Nanobody variants against the endodeoxyribonuclease RusA

The target is crossover junction endodeoxyribonuclease RusA from Coriobacteriales: MVRRFEVPGRLPGLNEYTRACRSHWAVGAKLKRESTRLVAACARAARVGRFFGPVTVTCRWVERDSRRDLDNVAFGMKFVLDGLVEAGVIGDDDQRHVGGISSEFSIDKRKPRVVVTITGEDMHWRSS

The starting nanobody, numbered sequentially rather than by an antibody scheme: EVQLLESGGGEVQPGGSLRLSCAASGFIFSLSDMSWYRQAPGKQREWVSTINIVSGAAYAESVKGRFTISRDNAKNTLYLQMSSLRAEDTAVYYCAKISPLADYDPGGDRLYWGQGTLVTVKP

The two are predicted to dock like this:
Amino acid sequence: MVRRFEVPGRLPGLNEYTRACRSHWAVGAKLKRESTRLVAACARAARVGRFFGPVTVTCRWVERDSRRDLDNVAFGMKFVLDGLVEAGVIGDDDQRHVGGISSEFSIDKRKPRVVVTITGEDMHWRSS
Amino acid sequence: EVQLLESGGGEVQPGGSLRLSCAASGFIFSLSDMSWYRQAPGKQREWVSTINIVSGAAYAESVKGRFTISRDNAKNTLYLQMSSLRAEDTAVYYCAKISPLADYDPGGDRLYWGQGTLVTVKP
């Protein structure tokens, strides 16, 4: 089974999150919470559903330009995983629920976004 | 399976130092916030310190300035350097992995725990 959704814009990178945490623990906590909630809302709006077996989570990081280092950008995987757990798409972020993570990168100056693809074997739909 | 194995506990004199270690497996360590908790005999388990994925740290007021939390993502290991130890620091110390669900169910069992390591500060 494959499910896909998008998060418009960009998620905080490593440098942004580090600066927030150095300013104050609470600033970093707020940034994490807001980013997590955004991902969860996008997953719910796309009706991604639930996976009960281990999944592979692939993010295509579509950046406006090439100014952020790839490691800085791919840090956003933390917020994607947390958001999938919050939305109930996966039960937790341990290896029983997340069997793999992968990042791909591209540039689109007009529509920066994160394209999240979830691949797993089992799905369970509430309605029916 | 989340596995957390604490070590480094023992007996020390007041004012002494110990370094606790926690070997972690079964999850993506570099993407997980990690904590230390402790439980003194007859008391509730209490939060000691948390380290986030960019090594930002927070401490309980009772240990601030004396304890330092750190992590080595290459070794999947969490540390707690304890100094200026006091009798009231005597407790079983637990390594904990924070589940993302802990942010949304603070009263639940959304933390993964190790078996603990005993620290005894002699009177």

All structures and outcomes here are predictions, and none has been checked by experiment.

1. Q: What happens when the binder takes alanine 57 to isoleucine in CDR2 and lysine 97 to histidine in CDR3? A: The design ranks worse, so the starting sequence remains the baseline. There, Ala57 only grazes target Trp25, while Lys97 forms a salt bridge with target Asp93. The variant cannot be placed reliably on the target. A shorter, mostly neutral histidine would probably lose the bridge, although either edit could be responsible.

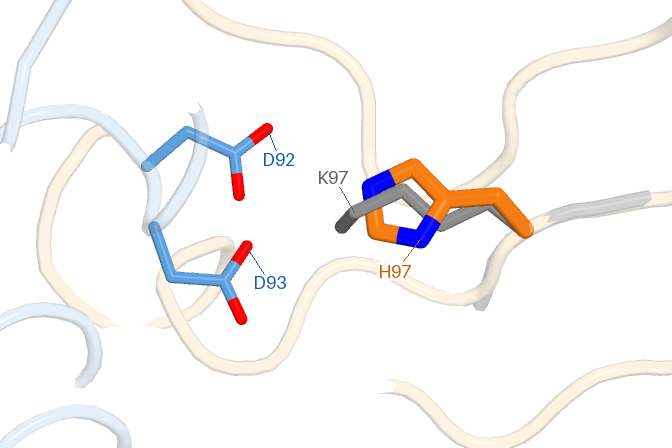
Lysine 97 to histidine, overlaid on the earlier pose near target Asp92 and Asp93, with the old side chain gray, the new one orange and target residues blue. Only one of the repeated predictions is pictured each time, with dashes for its possible hydrogen bonds; the discussion ignores those that don't recur across predictions.

2. Q: How does the binder fare with glycine 56 to tyrosine in CDR2 and proline 100 to tyrosine in CDR3? A: It comes out behind in the prediction. Baseline Gly56 just brushes target Trp25, whereas Pro100 nestles against target Asp82, Val85 and Asp93. The new binding geometry is uncertain, but a large aromatic ring may be hard to accommodate at either site.

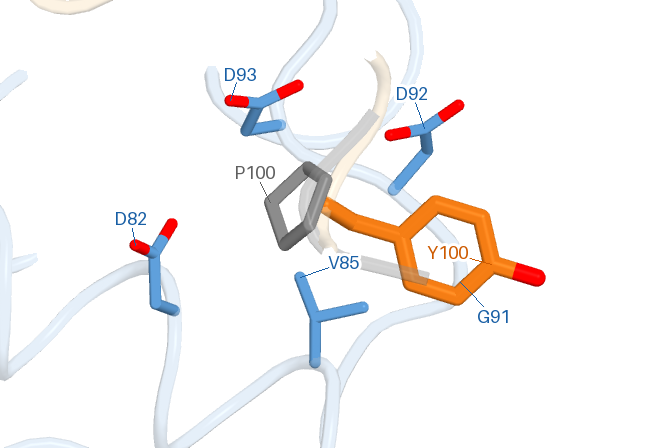
Proline 100 to tyrosine, with target Asp82, Val85 and Asp93.

3. Q: What is the effect of isoleucine 28 to leucine with serine 32 to asparagine, both in CDR1? A: The predicted effect is negative. In the baseline, binder Ile28 rests on Ile101 in a target strand, and binder Ser32 lightly touches target Lys78 and Asp93. No dependable complex emerges after these modest edits, which suggests that shape or size matters at one or both positions.

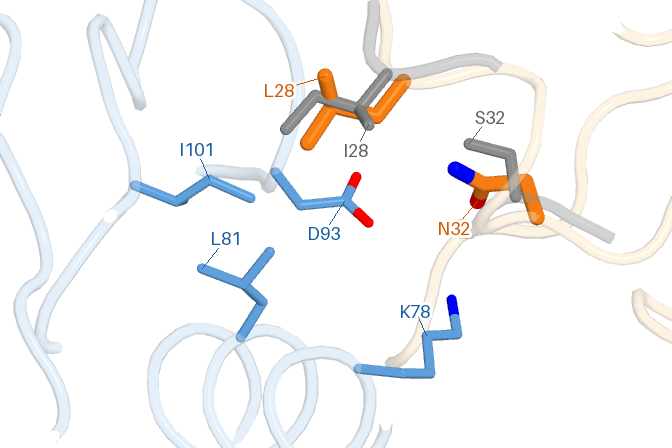
Isoleucine 28 to leucine and serine 32 to asparagine, with target Lys78, Asp93 and Ile101.

4. Q: Where does proline 100 to tyrosine rank when paired with tyrosine 104 to aspartate in CDR3? A: It ranks worse than the baseline, and its placement is unresolved. Binder Tyr104 lies against target Glu86 and hydrogen bonds to it, so an aspartate there could face repulsion. The Pro100 edit is shared with design 2, which casts suspicion on it without isolating it.

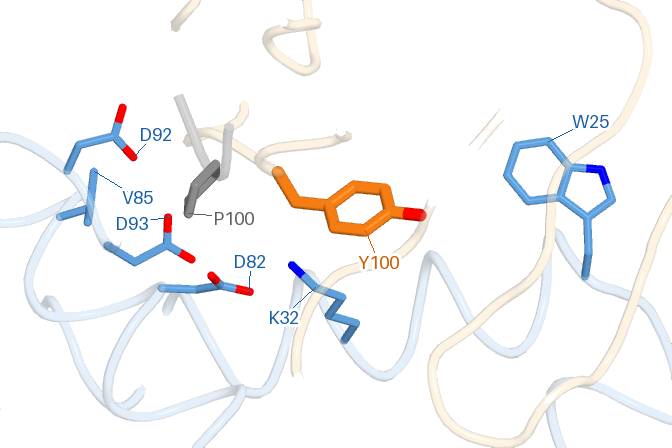
Proline 100 to tyrosine, with target Asp82, Val85, Asp92 and Asp93.

5. Q: What does alanine 102 to arginine in CDR3 do on its own? A: Predicted affinity is far higher, and this design becomes the baseline. Ala102 has no consistent partner, but the long Arg102 side chain hydrogen bonds to the backbone of Gly91 in a target loop. Binder Asp103 also gains a salt bridge with target Arg44 and a backbone hydrogen bond with target Glu86, despite lying near that residue's like charge. Binder Leu101 and Tyr112 lose their packing against target Val85 and Asp92, respectively, and the new polar contacts appear to outweigh this.

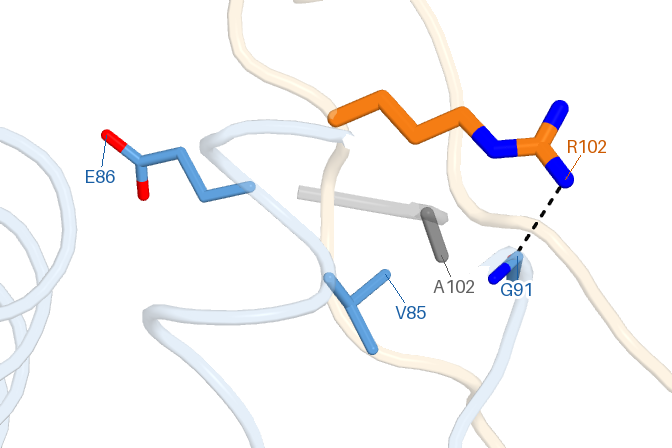
Alanine 102 to arginine, with the old binder overlaid on the new pose near target Val85, Glu86 and Gly91.

6. Q: What follows from proline 100 to lysine together with arginine 102 to alanine? A: The design falls far behind in the prediction, with no trustworthy bound structure. Alanine cannot make the side-chain bond to target Gly91, and it reverses the edit from design 5. Flexible lysine may add to the cost by fitting less snugly than proline, even with target Asp82 and Asp93 offering opposite charge.

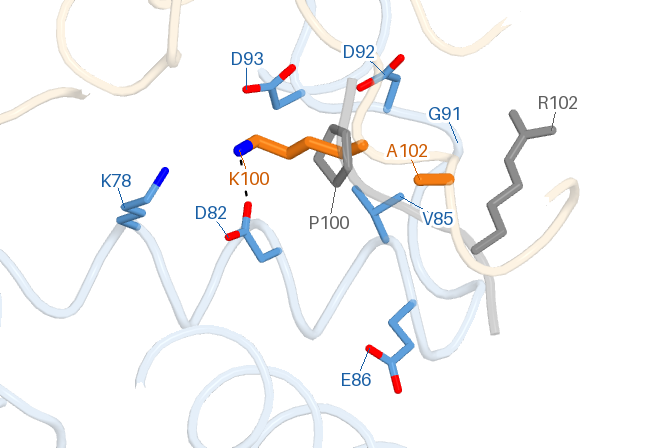
Proline 100 to lysine and arginine 102 to alanine, with target Asp82, Val85, Gly91 and Asp93.

7. Q: How does leucine 31 to tryptophan in CDR1 compare with the baseline? A: It ranks far worse. Binder Leu31 sits against Lys78 on a target helix and hydrogen bonds to it through the backbone. The variant has no well-defined position on the target, plausibly because the bulky indole prevents such a close approach.

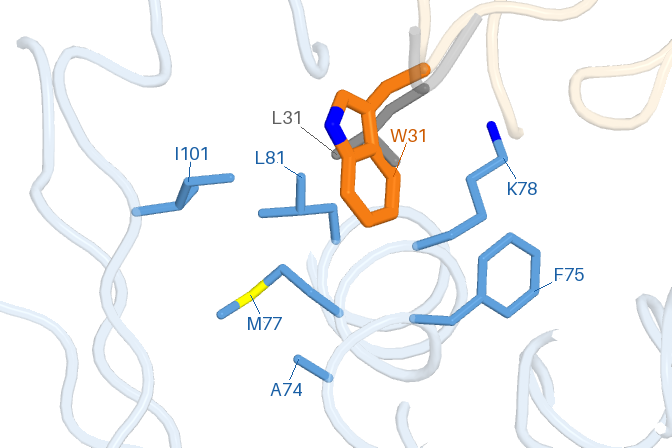
Leucine 31 to tryptophan, with target Phe75, Met77, Lys78 and Leu81.

8. Q: What is predicted for lysine 97 to glutamate with tyrosine 112 to asparagine, both in CDR3? A: The pair is predicted to be strongly deleterious. Baseline Lys97 pairs with target Asp93, and binder Tyr112 hydrogen bonds to target Asp92. The new contacts cannot be read reliably, but glutamate would bring negative charge to an acidic loop, and asparagine may be too short to reach it.

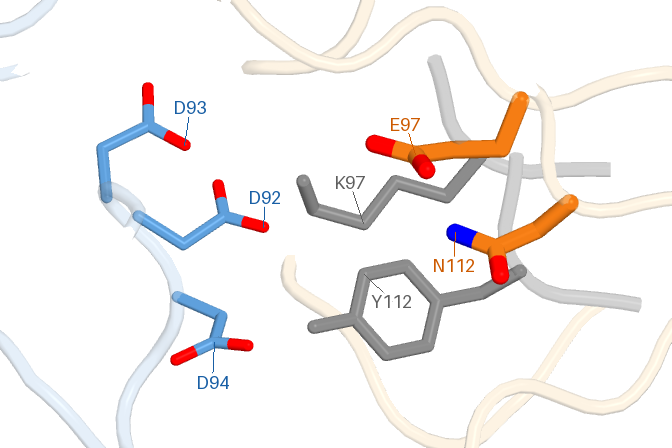
Lysine 97 to glutamate and tyrosine 112 to asparagine, with target Asp92, Asp93 and Asp94.

9. Q: What comes of aspartate 33 to lysine in CDR1 plus arginine 110 to lysine in CDR3? A: Predicted affinity is much lower. In the baseline, salt bridges join binder Asp33 to target Lys32 and binder Arg110 to target Asp92. Lys33 finds no lasting contact, perhaps through charge repulsion, and Lys110 hardly reaches Asp92. Binder Leu101 regains target Val85, but CDR3 loses contacts with target Arg44, Asp82 and Gly91. The cost cannot be divided between the edits.

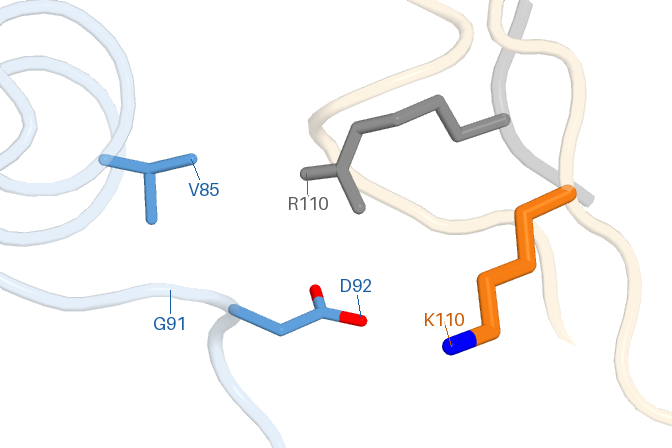
Arginine 110 to lysine, with target Val85, Gly91 and Asp92.

10. Q: How do serine 99 to histidine and proline 100 to arginine fare together in CDR3? A: They come out far behind in the prediction. Binder Ser99 hydrogen bonds to target Asp92, next to the closely packed Pro100. No convincing pose is found with the larger residues, so crowding may outweigh any attraction between arginine and the target's aspartates.

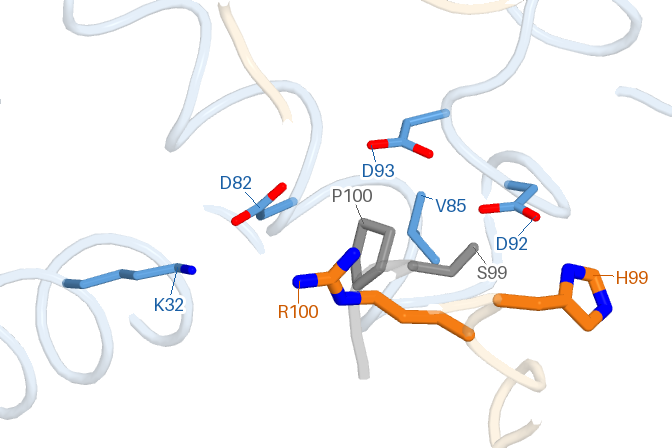
Serine 99 to histidine and proline 100 to arginine, overlaid on the earlier pose near target Asp82, Val85, Asp92 and Asp93.

11. Q: What about isoleucine 28 to threonine combined with serine 99 to threonine? A: The predicted effect is strongly negative, and the binding mode is left uncertain. Binder Thr28 would offer less hydrophobic surface to target Ile101. Thr99 keeps a hydroxyl, but its extra methyl might disturb the hydrogen bond to target Asp92. Either or both could explain the drop.

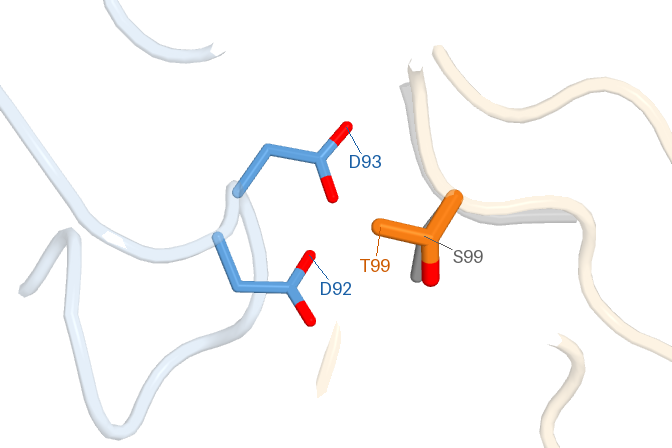
Serine 99 to threonine, with target Asp92 and Asp93.

12. Q: Where does the binder rank with isoleucine 53 to valine in CDR2 and aspartate 103 to glycine in CDR3? A: It ranks better, and both edits enter the baseline. Val53 keeps the contact with target Phe75 and trades target Lys78 for Tyr17. Gly103 gives up the bridge to target Arg44 and the packing against target Glu86, but keeps its backbone bond to Glu86, and binder Leu101 gains one too. Relief of the repulsion between Asp103 and Glu86 may help, as may the altered CDR2 packing.

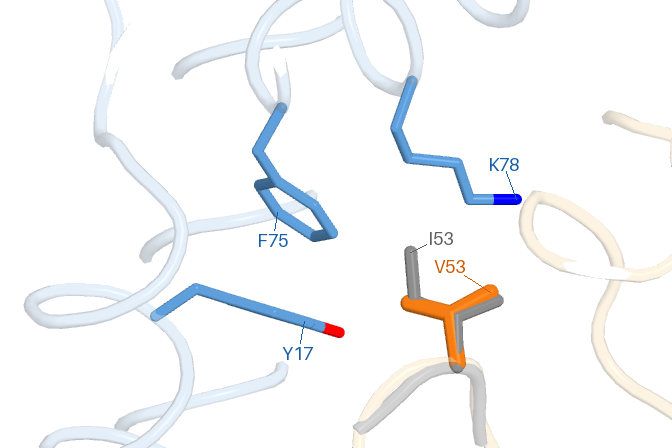
Isoleucine 53 to valine, with target Tyr17, Phe75 and Lys78.

13. Q: What does phenylalanine 27 to asparagine do in CDR1? A: It is predicted to be highly deleterious. The Phe27 ring leans on target Asp94, whereas Asn27 makes a backbone hydrogen bond with target Gln95. Binder Ile28 shifts from target Ile101 to Val98. Although binder Lys97 gains a bridge to target Asp92, Leu101 and Arg102 lose their bonds to target Glu86 and Gly91. The ring therefore seems to help seat both CDR1 and CDR3.

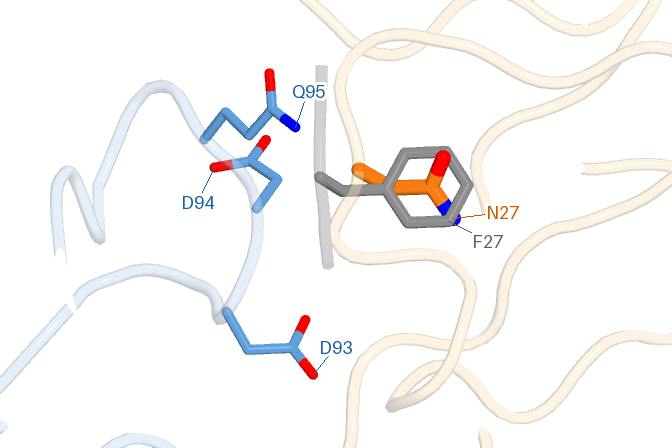
Phenylalanine 27 to asparagine, with target Asp93, Asp94 and Gln95.

14. Q: What is the outcome of valine 54 to serine in CDR2 with serine 99 to asparagine? A: Predicted affinity is far lower, and the complex cannot be modelled with confidence. Binder Val54 covers target Tyr17, Cys21 and Phe75, a hydrophobic patch that serine probably suits poorly. Asparagine may also upset the bond from binder position 99 to target Asp92.

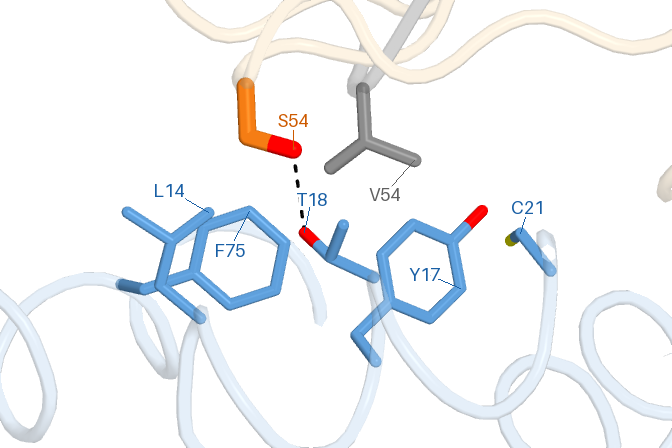
Valine 54 to serine, with target Tyr17, Thr18, Cys21 and Phe75.

15. Q: How does proline 100 to histidine fare alone? A: It ranks far worse and yields no reliable placement. With no accompanying edit, the loss traces to position 100. Proline's compact ring likely both fits against target Asp82, Val85 and Asp93 and stiffens CDR3, consistent with the designs carrying tyrosine, lysine or arginine here.

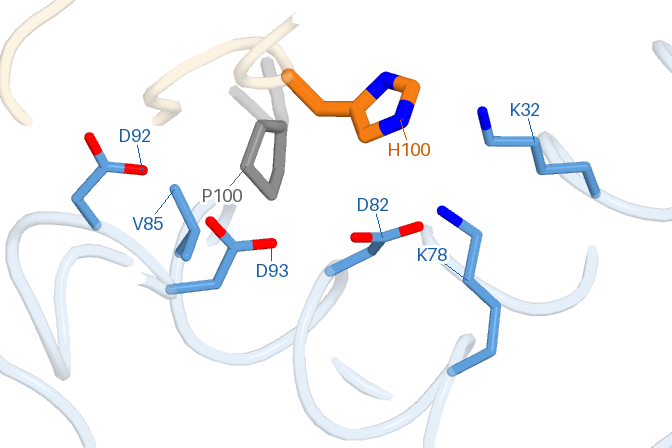
Proline 100 to histidine, with target Asp82, Val85 and Asp93.

16. Q: What results from glycine 56 to valine in CDR2 and leucine 101 to arginine in CDR3? A: The design comes out ahead in the prediction and becomes the baseline. Where Gly56 has no persistent contact, Val56 meets target Cys21, and binder Val54 now reaches target Thr18. Binder Arg101 simply keeps leucine's backbone bond to target Glu86. Broader CDR2 packing is a plausible reason, though positive charge near an acidic surface may also contribute.

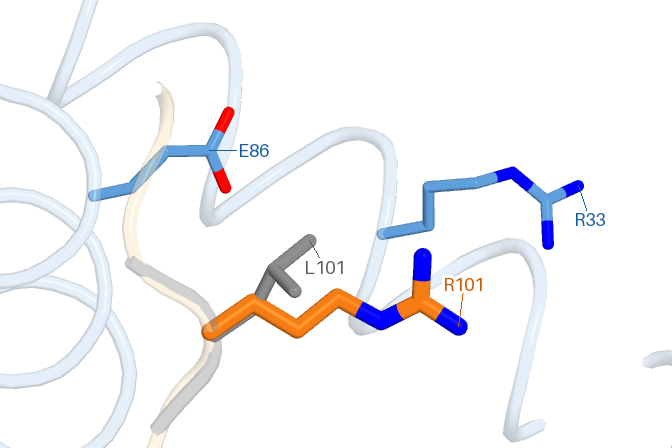
Leucine 101 to arginine, with target Arg33 and Glu86.

17. Q: What is the effect of arginine 110 to alanine? A: The predicted effect is sharply negative. The salt bridge to target Asp92 disappears, and Ala110 makes no replacement contact. Binder Arg101 picks up target Val85 and takes over Arg102's bond to target Gly91, while binder Asn52 meets target Trp25. However, binder Gly103 and Tyr112 lose hydrogen bonds to target Glu86 and Asp94, suggesting that the bridge helps hold CDR3 in position.

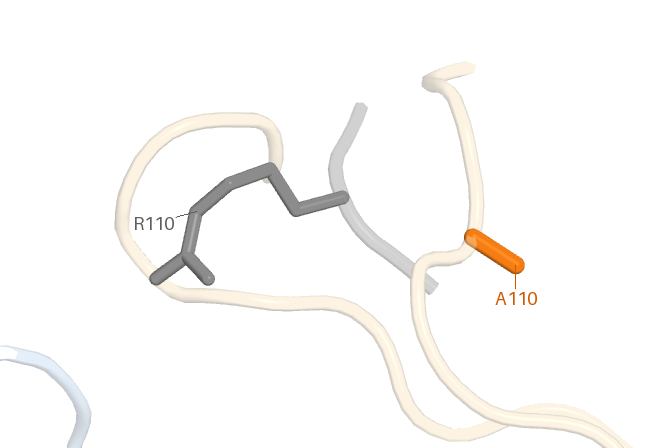
Arginine 110 to alanine, with the old binder overlaid on the new pose and no target residue near enough to draw.

18. Q: How does valine 53 to aspartate compare with the baseline? A: It lands far behind in the prediction. Binder Val53 is tucked against the rings of target Tyr17 and Phe75. The variant's pose is undetermined, but burying a carboxylate on that nonpolar surface would probably be costly.

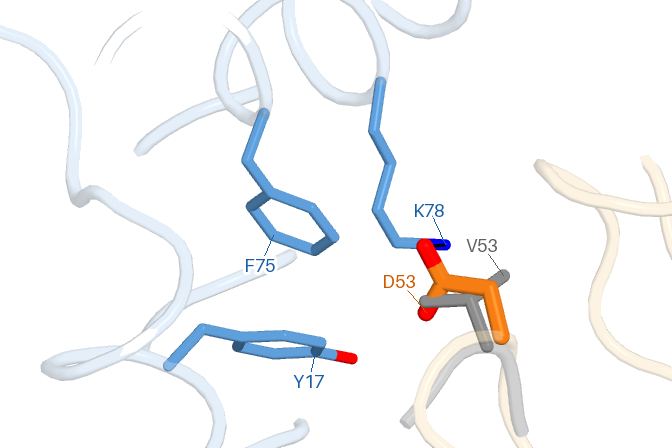
Valine 53 to aspartate, with target Tyr17, Phe75 and Lys78.

The best overall is design 16, which ranks far better than the start and has a confidently predicted interface. It carries isoleucine 53 to valine, glycine 56 to valine, leucine 101 to arginine, alanine 102 to arginine and aspartate 103 to glycine.

Its sequence: EVQLLESGGGEVQPGGSLRLSCAASGFIFSLSDMSWYRQAPGKQREWVSTINVVSVAAYAESVKGRFTISRDNAKNTLYLQMSSLRAEDTAVYYCAKISPRRGYDPGGDRLYWGQGTLVTVKP

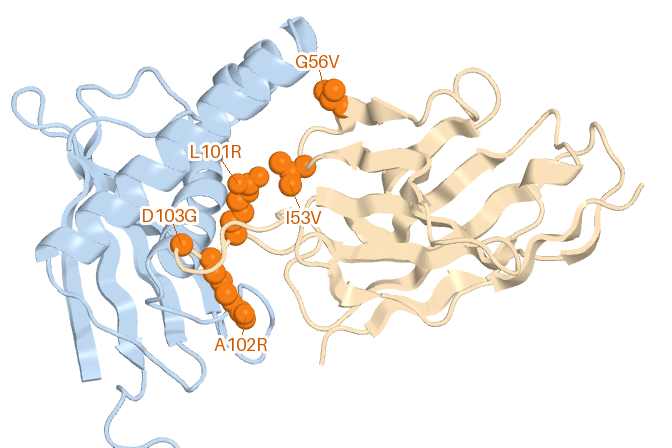
The whole final complex, with the target pale blue, the binder pale orange and side chains that differ from the start as orange spheres.

Against the target's acidic loop from Gly91 to Asp94, the predictions favor positive charges and hydrogen bond donors with suitable reach. Binder Lys97 pairs with target Asp93, binder Ser99, Arg110 and Tyr112 engage target Asp92, and binder Arg102 reaches the backbone of target Gly91. Single edits support arginine at 102 and 110, compact proline at 100, an aromatic ring at 27 and leucine over tryptophan at 31.

On the target's helical patch around Tyr17, Cys21 and Phe75, the predictions favor small hydrophobic side chains, here valines at binder positions 53, 54 and 56. Paired edits also point, less firmly, to keeping binder Ile28 against target Ile101, binder Asp33 opposite target Lys32, and uncharged Gly103 beside target Glu86. The changes to avoid are added bulk at binder positions 31, 99 and 100, polar residues at the hydrophobic contacts, and reversed charges in the salt bridges.